Client: A tyrosine on one of the target's helices stands out, in a site that also takes in arginine-bearing strands. The target is Transcription regulator PadR N-terminal domain-containing protein, from Actinomycetes, and the binder is a nanobody.

Target sequence: MSERSMQEPTFLILTALAAAPQHGYGVISDVREISGGRVRLRAGTLYAALDRLQAEGLIATDREEIVEGRVRRYYRLTDEGGTRLAAEAERLRRHAEAAATRLRARLAGGAVFLQIPFRPSGARRLPGFSAGGAA

Starting nanobody: QWQLVESGGGLVQAGGSLRLSCTASGFLVRNNPMAWYRQTAGNEREWVAFITIEGATNYAKSVKGRFTISRDNAKNTVYLQMNSLKPEDTAVYYCATFARDGLEYAISHWGQGTPVTVSS

This is the structural model for those sequences.
């Protein structure tokens, strides 16, 4: 609630936790994979985000394990976190569909006609017109 | 400035009990994972018991059912209650705290150790 819209890294972190609890390095790996390599969180940045998300009640500690002198913490999505993630996913879906619809309409409109009569067909370019007619 | 001071060690007969204490200064035990380790002569320190920030506990197989780790946040102290002691429990017992290291916690500080001798 402290943010008016969810930032992309936050969305991806919550998505990484949606199916099962994960530890921090697993979240980094999953965020990178989901984003096609575009979002690569550093450990310090992720730690700060996880701490904030836990303070906001969107995630919680699931468990902690000690392995060879190290403590590994697993995080889980809370019910509130799941609700917030679902709402944001739907918002993004609506925006993506609106863009796709207008892009389809642009291609269809581009196929209506050219303003100026063609000259002989030499090396001309066909701006916005597809060989298939509609676009 | 972070310090851990163990106390409560001593000589006890097999089958007896001891309670070890570990008082922290410079940090709060409620905010850090805490553990007990022990060390016999010529060997590496071995993990004995662990308490998470959330208060969950876990134990080495050799002590489970006999030892209990607990904490008192008001006294900033962690305890190890050792019951049904055996001669093989003879060791120097160390308190340890963990601090954040990237996305995990690593041992940050050790106490000086408190010796425990269990006679047969």
């Amino acid at each position: 609630m402290s943010e008016r819209s969810m930032q992309e890294p936050t969305f991806l972190i919550l998505t990484a936790l949606a199916a099962a609890p994960q530890h921090g390095y697993g979240v980094i790996s999953d965020v990178r994979e989901i984003s096609g390599g575009r979002v690569r969180l550093r450990a310090g940045t992720l730690y700060a985000a996880l701490d904030r998300l836990q303070a906001e009640g969107l995630i919680a500690t699931d468990r902690e394990e000690i392995v060879e002198g190290r403590v590994r913490r697993y995080y889980r999505l809370t019910d509130e976190g799941g609700t917030r993630l679902a709402a944001e996913a739907e918002r993004l879906r609506r925006h993506a569909e609106a863009a796709a619809t207008r892009l389809r309409a642009r291609l269809a409109g581009g196929a209506v006609f050219l303003q100026i009569p063609f000259r002989p067909s030499g090396a001309r370019r066909l701006p916005g017109f597809s060989a298939g007619g509609a676009a | 400035q972070w310090q851990l001071v163990e106390s409560g060690g001593g000589l006890v007969q097999a089958g007896g009990s001891l309670r070890l204490s570990c008082t922290a200064s410079g940090f709060l035990v409620r905010n850090n994972p805490m553990a007990w380790y022990r060390q016999t002569a010529g060997n590496e320190r071995e993990w004995v018991a662990f308490i998470t920030i959330e208060g969950a506990t876990n134990y080495a197989k050799s002590v489970k059912g006999r030892f209990t780790i607990s904490r008192d946040n008001a006294k900033n102290t962690v305890y190890l209650q050792m019951n049904s002691l055996k001669p093989e429990d003879t060791a120097v017992y160390y308190c340890a705290t963990f601090a954040r290291d990237g996305l995990e916690y690593a041992i940050s500080h050790w106490g000086q150790g408190t010796p425990v001798t269990v006679s047969s």

Consultant: The structures are computed, and every effect on binding comes from calculation rather than experiment. Numbering is sequential along each chain, not an antibody scheme. Each design builds on, and is compared with, the best so far, called the reference.

Client: Does the binder replacement L103W damage the interface?

Consultant: Yes, predicted binding suffers greatly. Leu103, in CDR3, nestles among the target's helical residues Gly24, Tyr25, Ile28, Ala43, Leu46 and Tyr47. With tryptophan, the binder cannot be placed reliably, perhaps because the ring is too bulky for this pocket.

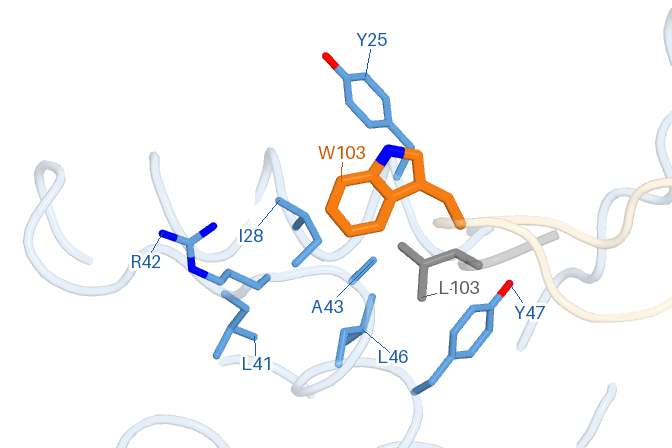
L103W, with the old side chain gray, the new one orange, and target residues including Tyr25, Ile28 and Tyr47 blue. These views use one predicted model apiece and draw its polar contacts as dashes; the description keeps to bonds found in a majority of the models.

Client: True or false: N31Y binds less tightly than the reference.

Consultant: False; predicted binding is roughly equal, so the reference stays. Neither side chain at this CDR1 position keeps a lasting contact with the target.

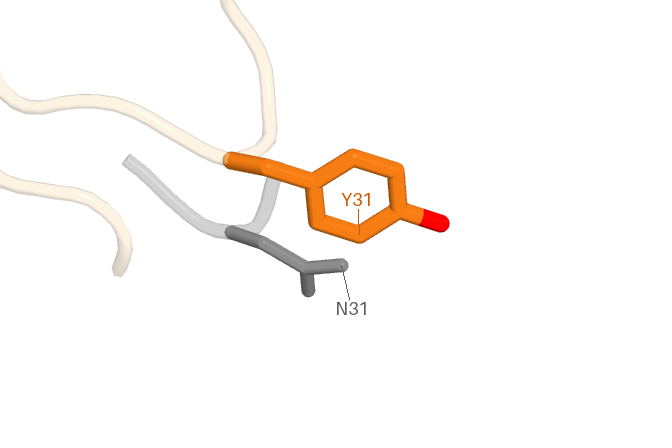
N31Y, with no target residue close enough to draw.

Client: Which way does F50D+L103K shift affinity?

Consultant: Sharply downward, in the prediction. Phe50 in CDR2 normally rests against the target's Ile66 and Val71, while Leu103 fills the pocket. No dependable complex emerges. Burying charge at either greasy spot is probably costly, but their effects cannot be separated.

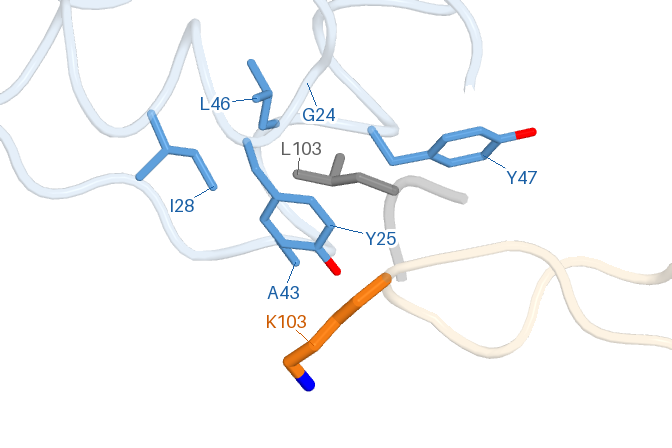
L103K laid onto the reference pose, among target Tyr25, Ile28 and Leu46.

Client: Would F98L+D101R make binding worse or better?

Consultant: Far worse, as modelled. In the reference's CDR3, Phe98 touches the target's Ile66 and Val71, and Asp101 forms a salt bridge with target Arg70. The new arrangement is uncertain; leucine may cover less surface, and arginine may repel Arg70.

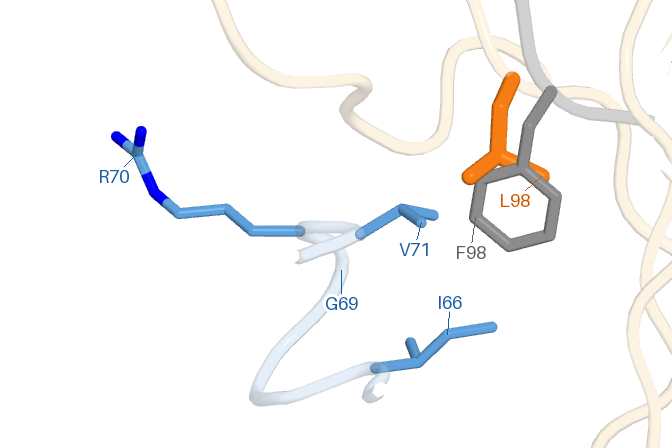
F98L beside target Ile66, Arg70 and Val71.

Client: Does L103W+Y105R harm the interface?

Consultant: Yes, binding is expected to suffer. Tyr105 in CDR3 lies against the target's Val71, and their backbones share a hydrogen bond. The drop is milder than with L103W alone, but without a trustworthy structure the contacts cannot say why.

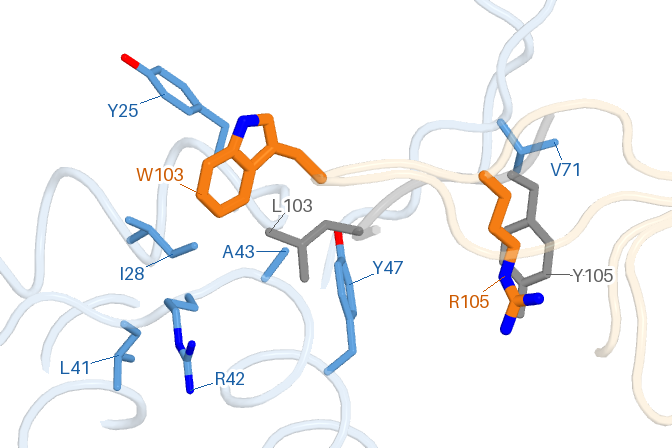
L103W+Y105R near target Tyr25, Tyr47 and Val71.

Client: True or false: F98W weakens binding.

Consultant: True, by prediction. Tryptophan keeps an aromatic ring, yet the binder's placement becomes unclear. The spot beside the target's Ile66 and Val71 may suit phenylalanine's smaller shape.

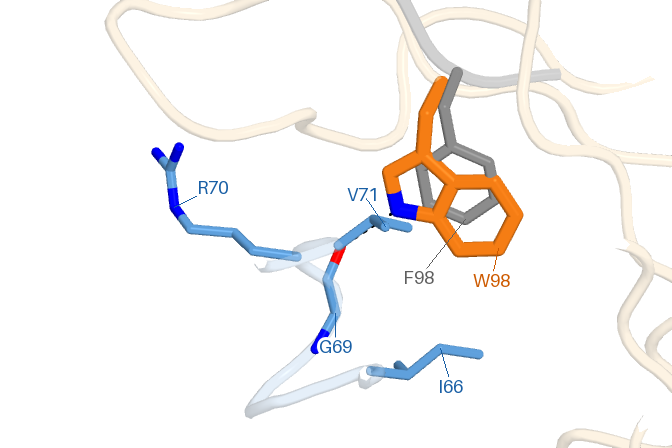
F98W beside target Ile66, Gly69 and Val71.

Client: Predict the direction for I53V+L103I.

Consultant: Downward; computed affinity drops, and the complex is poorly defined. Ile53 in CDR2 has no stable target contact, so suspicion falls on the binder's position 103, where isoleucine's branch near the backbone may fit badly. The pairing leaves that unproven.

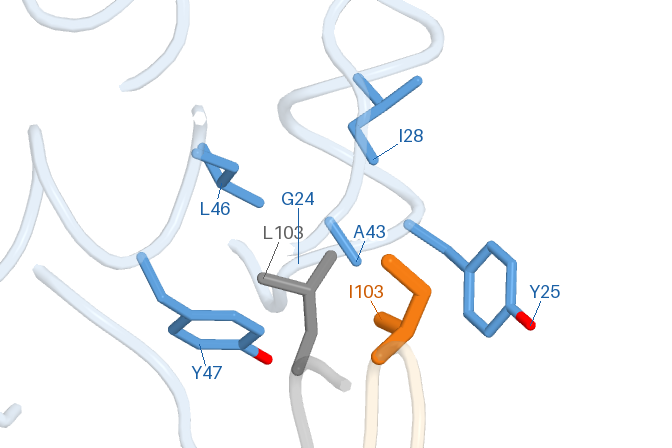
L103I among target Tyr25, Ile28, Ala43 and Leu46.

Client: Would N31S+E104D be better or worse?

Consultant: Neither, in the prediction, so the starting design remains the reference. Ser31 stays clear of the target. In CDR3, the shorter Asp104 keeps glutamate's salt bridges to target Arg70 and Arg72 but loses its packing against Tyr25 and Arg72. The binder's Glu54 gains a hydrogen bond to target Thr61, which may compensate.

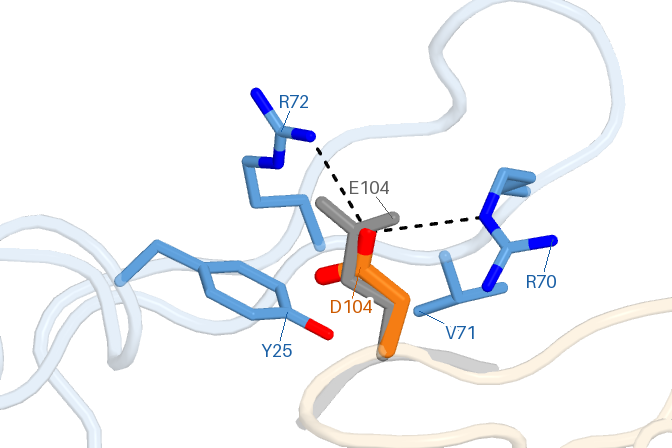
E104D with target Tyr25, Arg70 and Arg72.

Client: Does I53L+Y105G damage the interface?

Consultant: Yes, modelled binding suffers badly, with no reliable placement. Glycine removes the ring lying against the target's Val71 and may loosen the backbone that pairs with it. An indirect effect of I53L remains possible.

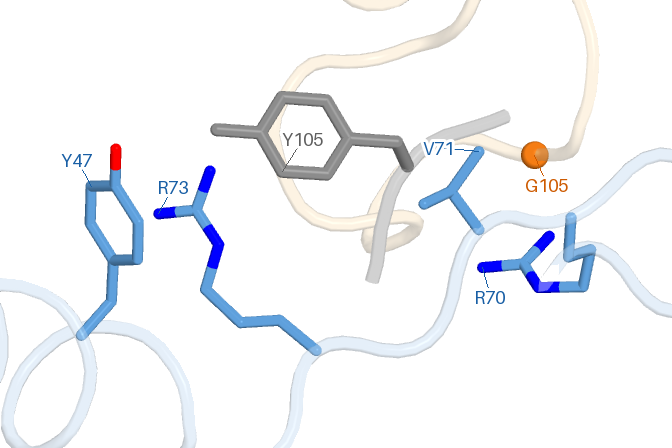
Y105G laid onto the reference pose, near target Tyr47 and Val71.

Client: True or false: R100N+Y105D binds less tightly.

Consultant: True, predicted binding is much weaker. The reference's CDR3 sets Arg100 against target Tyr47 and Tyr105 against target Val71. The variant's geometry is unresolved, but short polar side chains plausibly cover those surfaces poorly.

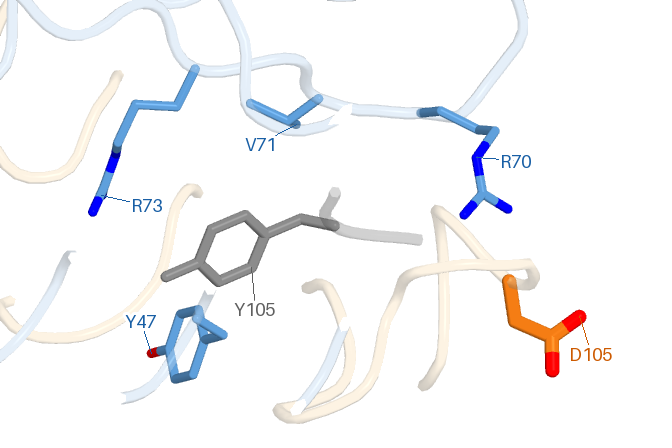
Y105D laid onto the reference pose, near target Tyr47, Val71 and Arg73.

Client: Where does L28T+T52N move affinity?

Consultant: Upward, as computed, and this design becomes the reference. In CDR2, Thr52 merely touches the target's Glu64, whereas Asn52 also hydrogen-bonds to it, an amide being a good donor to a carboxylate. That is the likelier cause, since the binder's position 28 in CDR1 stays off the interface, though neither replacement appears alone.

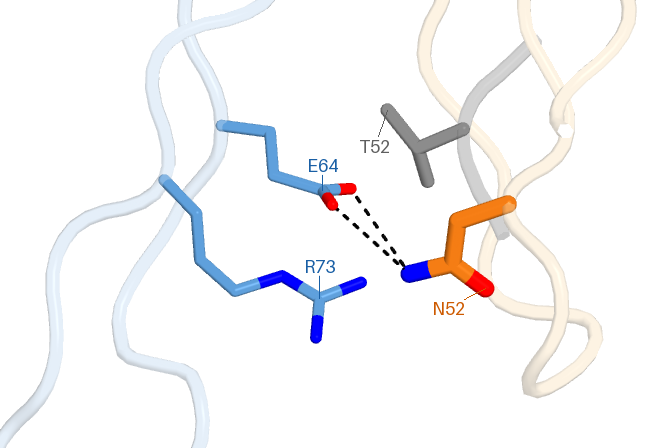
T52N with target Glu64 and Arg73.

Client: Hypothetically, is F50Y+A99V worse or better?

Consultant: Better, by prediction, and both are carried forward. Tyr50 preserves the ring's contacts, which in the reference span target Glu64, Ile66 and Val71, and adds a hydrogen bond to Glu64. The binder's Glu104 also picks up packing against target Arg72. Position 99 in CDR3 has no persistent contact either way, so any contribution is probably indirect.

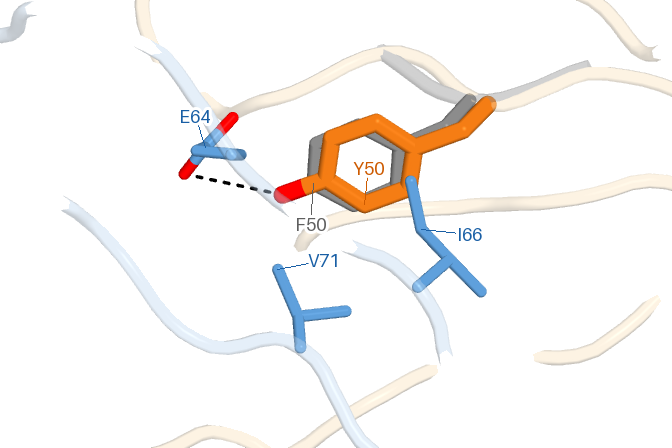
F50Y with target Glu64, Ile66 and Val71.

Client: Does Y105W hurt the interface?

Consultant: No, binding is predicted to hold, and the reference keeps tyrosine. Tryptophan retains both the backbone hydrogen bond and the packing with target Val71, suggesting that either ring serves.

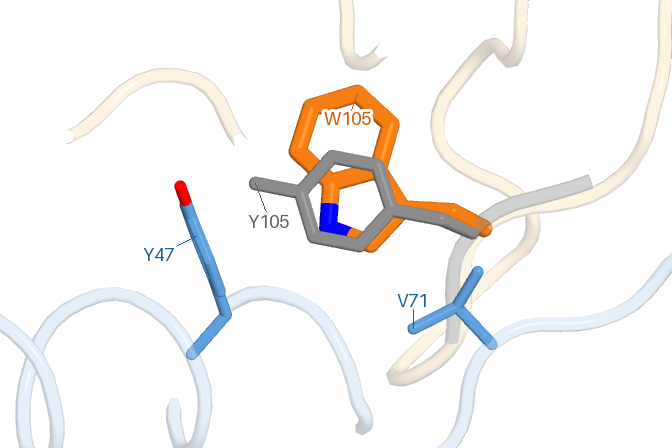
Y105W beside target Tyr47 and Val71.

Client: True or false: Y50F+E104D binds less tightly than the reference.

Consultant: True, as modelled. Phe50 cannot hydrogen-bond to target Glu64, and Asp104 again keeps its salt bridges but loses its packing. The binder's Tyr105 also stops resting on target Val71, while its Glu54 comes near the like-charged Glu64. E104D is tolerated alongside N31S, which points toward the missing hydroxyl without isolating it.

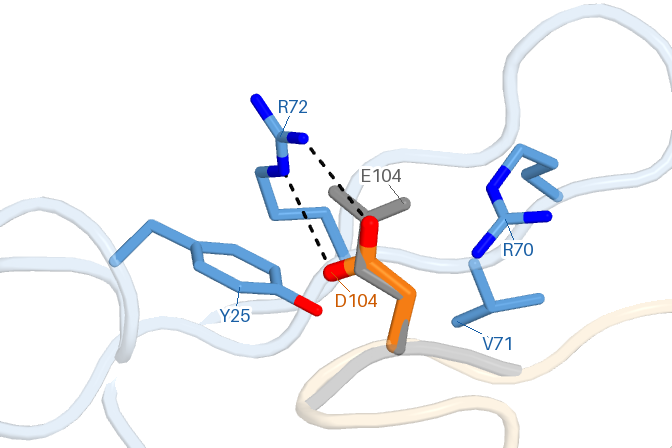
E104D near target Tyr25, Arg70, Val71 and Arg72.

Client: Which direction does P33R take affinity?

Consultant: Upward; predicted affinity rises, making this the reference. Proline at this CDR1 position has no regular target contact, but arginine reaches the target's Glu64 to form a salt bridge. The binder's Tyr105 also gains a hydrogen bond to target Tyr47. These gains apparently outweigh the nearby positive charge of target Arg73 and the loss of packing between binder Glu104 and target Arg72.

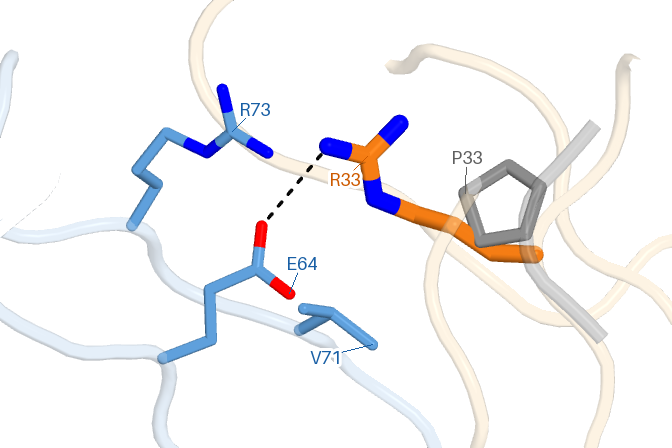
P33R with target Glu64, Val71 and Arg73.

Client: Would E54Y+L103V make the binder worse or better?

Consultant: Much worse, in the prediction. In CDR2, Glu54 has a salt bridge with the target's Arg73, which tyrosine only grazes. The shorter Val103 still meets target Gly24, Tyr25 and Ala43, but loses Ile28, Leu46, Tyr47 and a backbone hydrogen bond to Tyr25. The binder's Asn52 also loses its hydrogen bond to target Glu64. Either replacement could contribute.

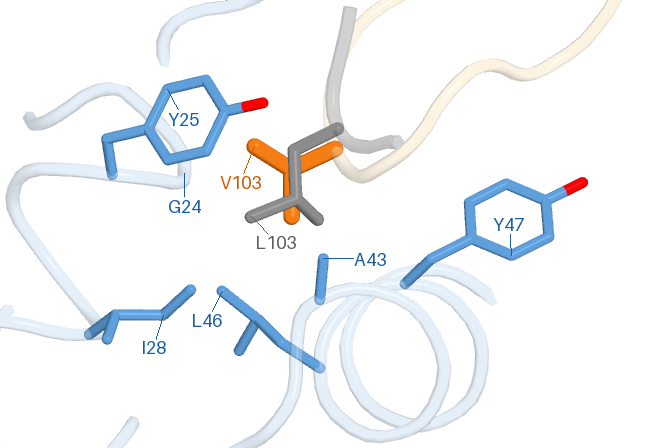
L103V among target Tyr25, Ile28, Ala43, Leu46 and Tyr47.

Client: Which design is best overall?

Consultant: The one carrying L28T+P33R+F50Y+T52N+A99V. It is predicted to bind far better than the start, with a confidently modelled interface.

Final sequence: QWQLVESGGGLVQAGGSLRLSCTASGFTVRNNRMAWYRQTAGNEREWVAYINIEGATNYAKSVKGRFTISRDNAKNTVYLQMNSLKPEDTAVYYCATFVRDGLEYAISHWGQGTPVTVSS

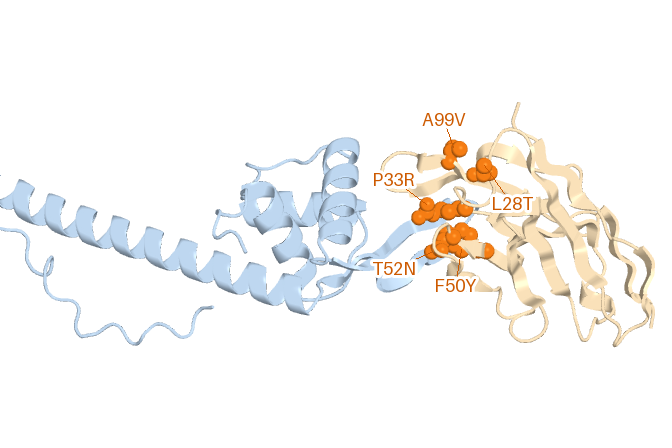
The whole final complex, with the target pale blue, the binder pale orange, and side chains that differ from the start as orange spheres.

Client: What does this target want from a binder?

Consultant: The predictions favor leucine at binder position 103 for the helical pocket, and aromatic side chains over the target's Ile66 and Val71: framework Trp47, Tyr50, Phe98, and tyrosine or tryptophan at 105. They favor surrounding target Glu64 with hydrogen-bond donors and positive charge, here Tyr50, Asn52 and Arg33; every improved design adds such a partner. The binder's acidic Glu54, Asp101 and Glu104 complement the target's arginines.

They disfavor tryptophan at binder positions 98 and 103. On the less direct evidence of paired replacements, they also argue against lysine, isoleucine or valine at 103, leucine at 98, aspartate or a return to phenylalanine at 50, glycine or aspartate at 105, and giving up the acids that face those arginines.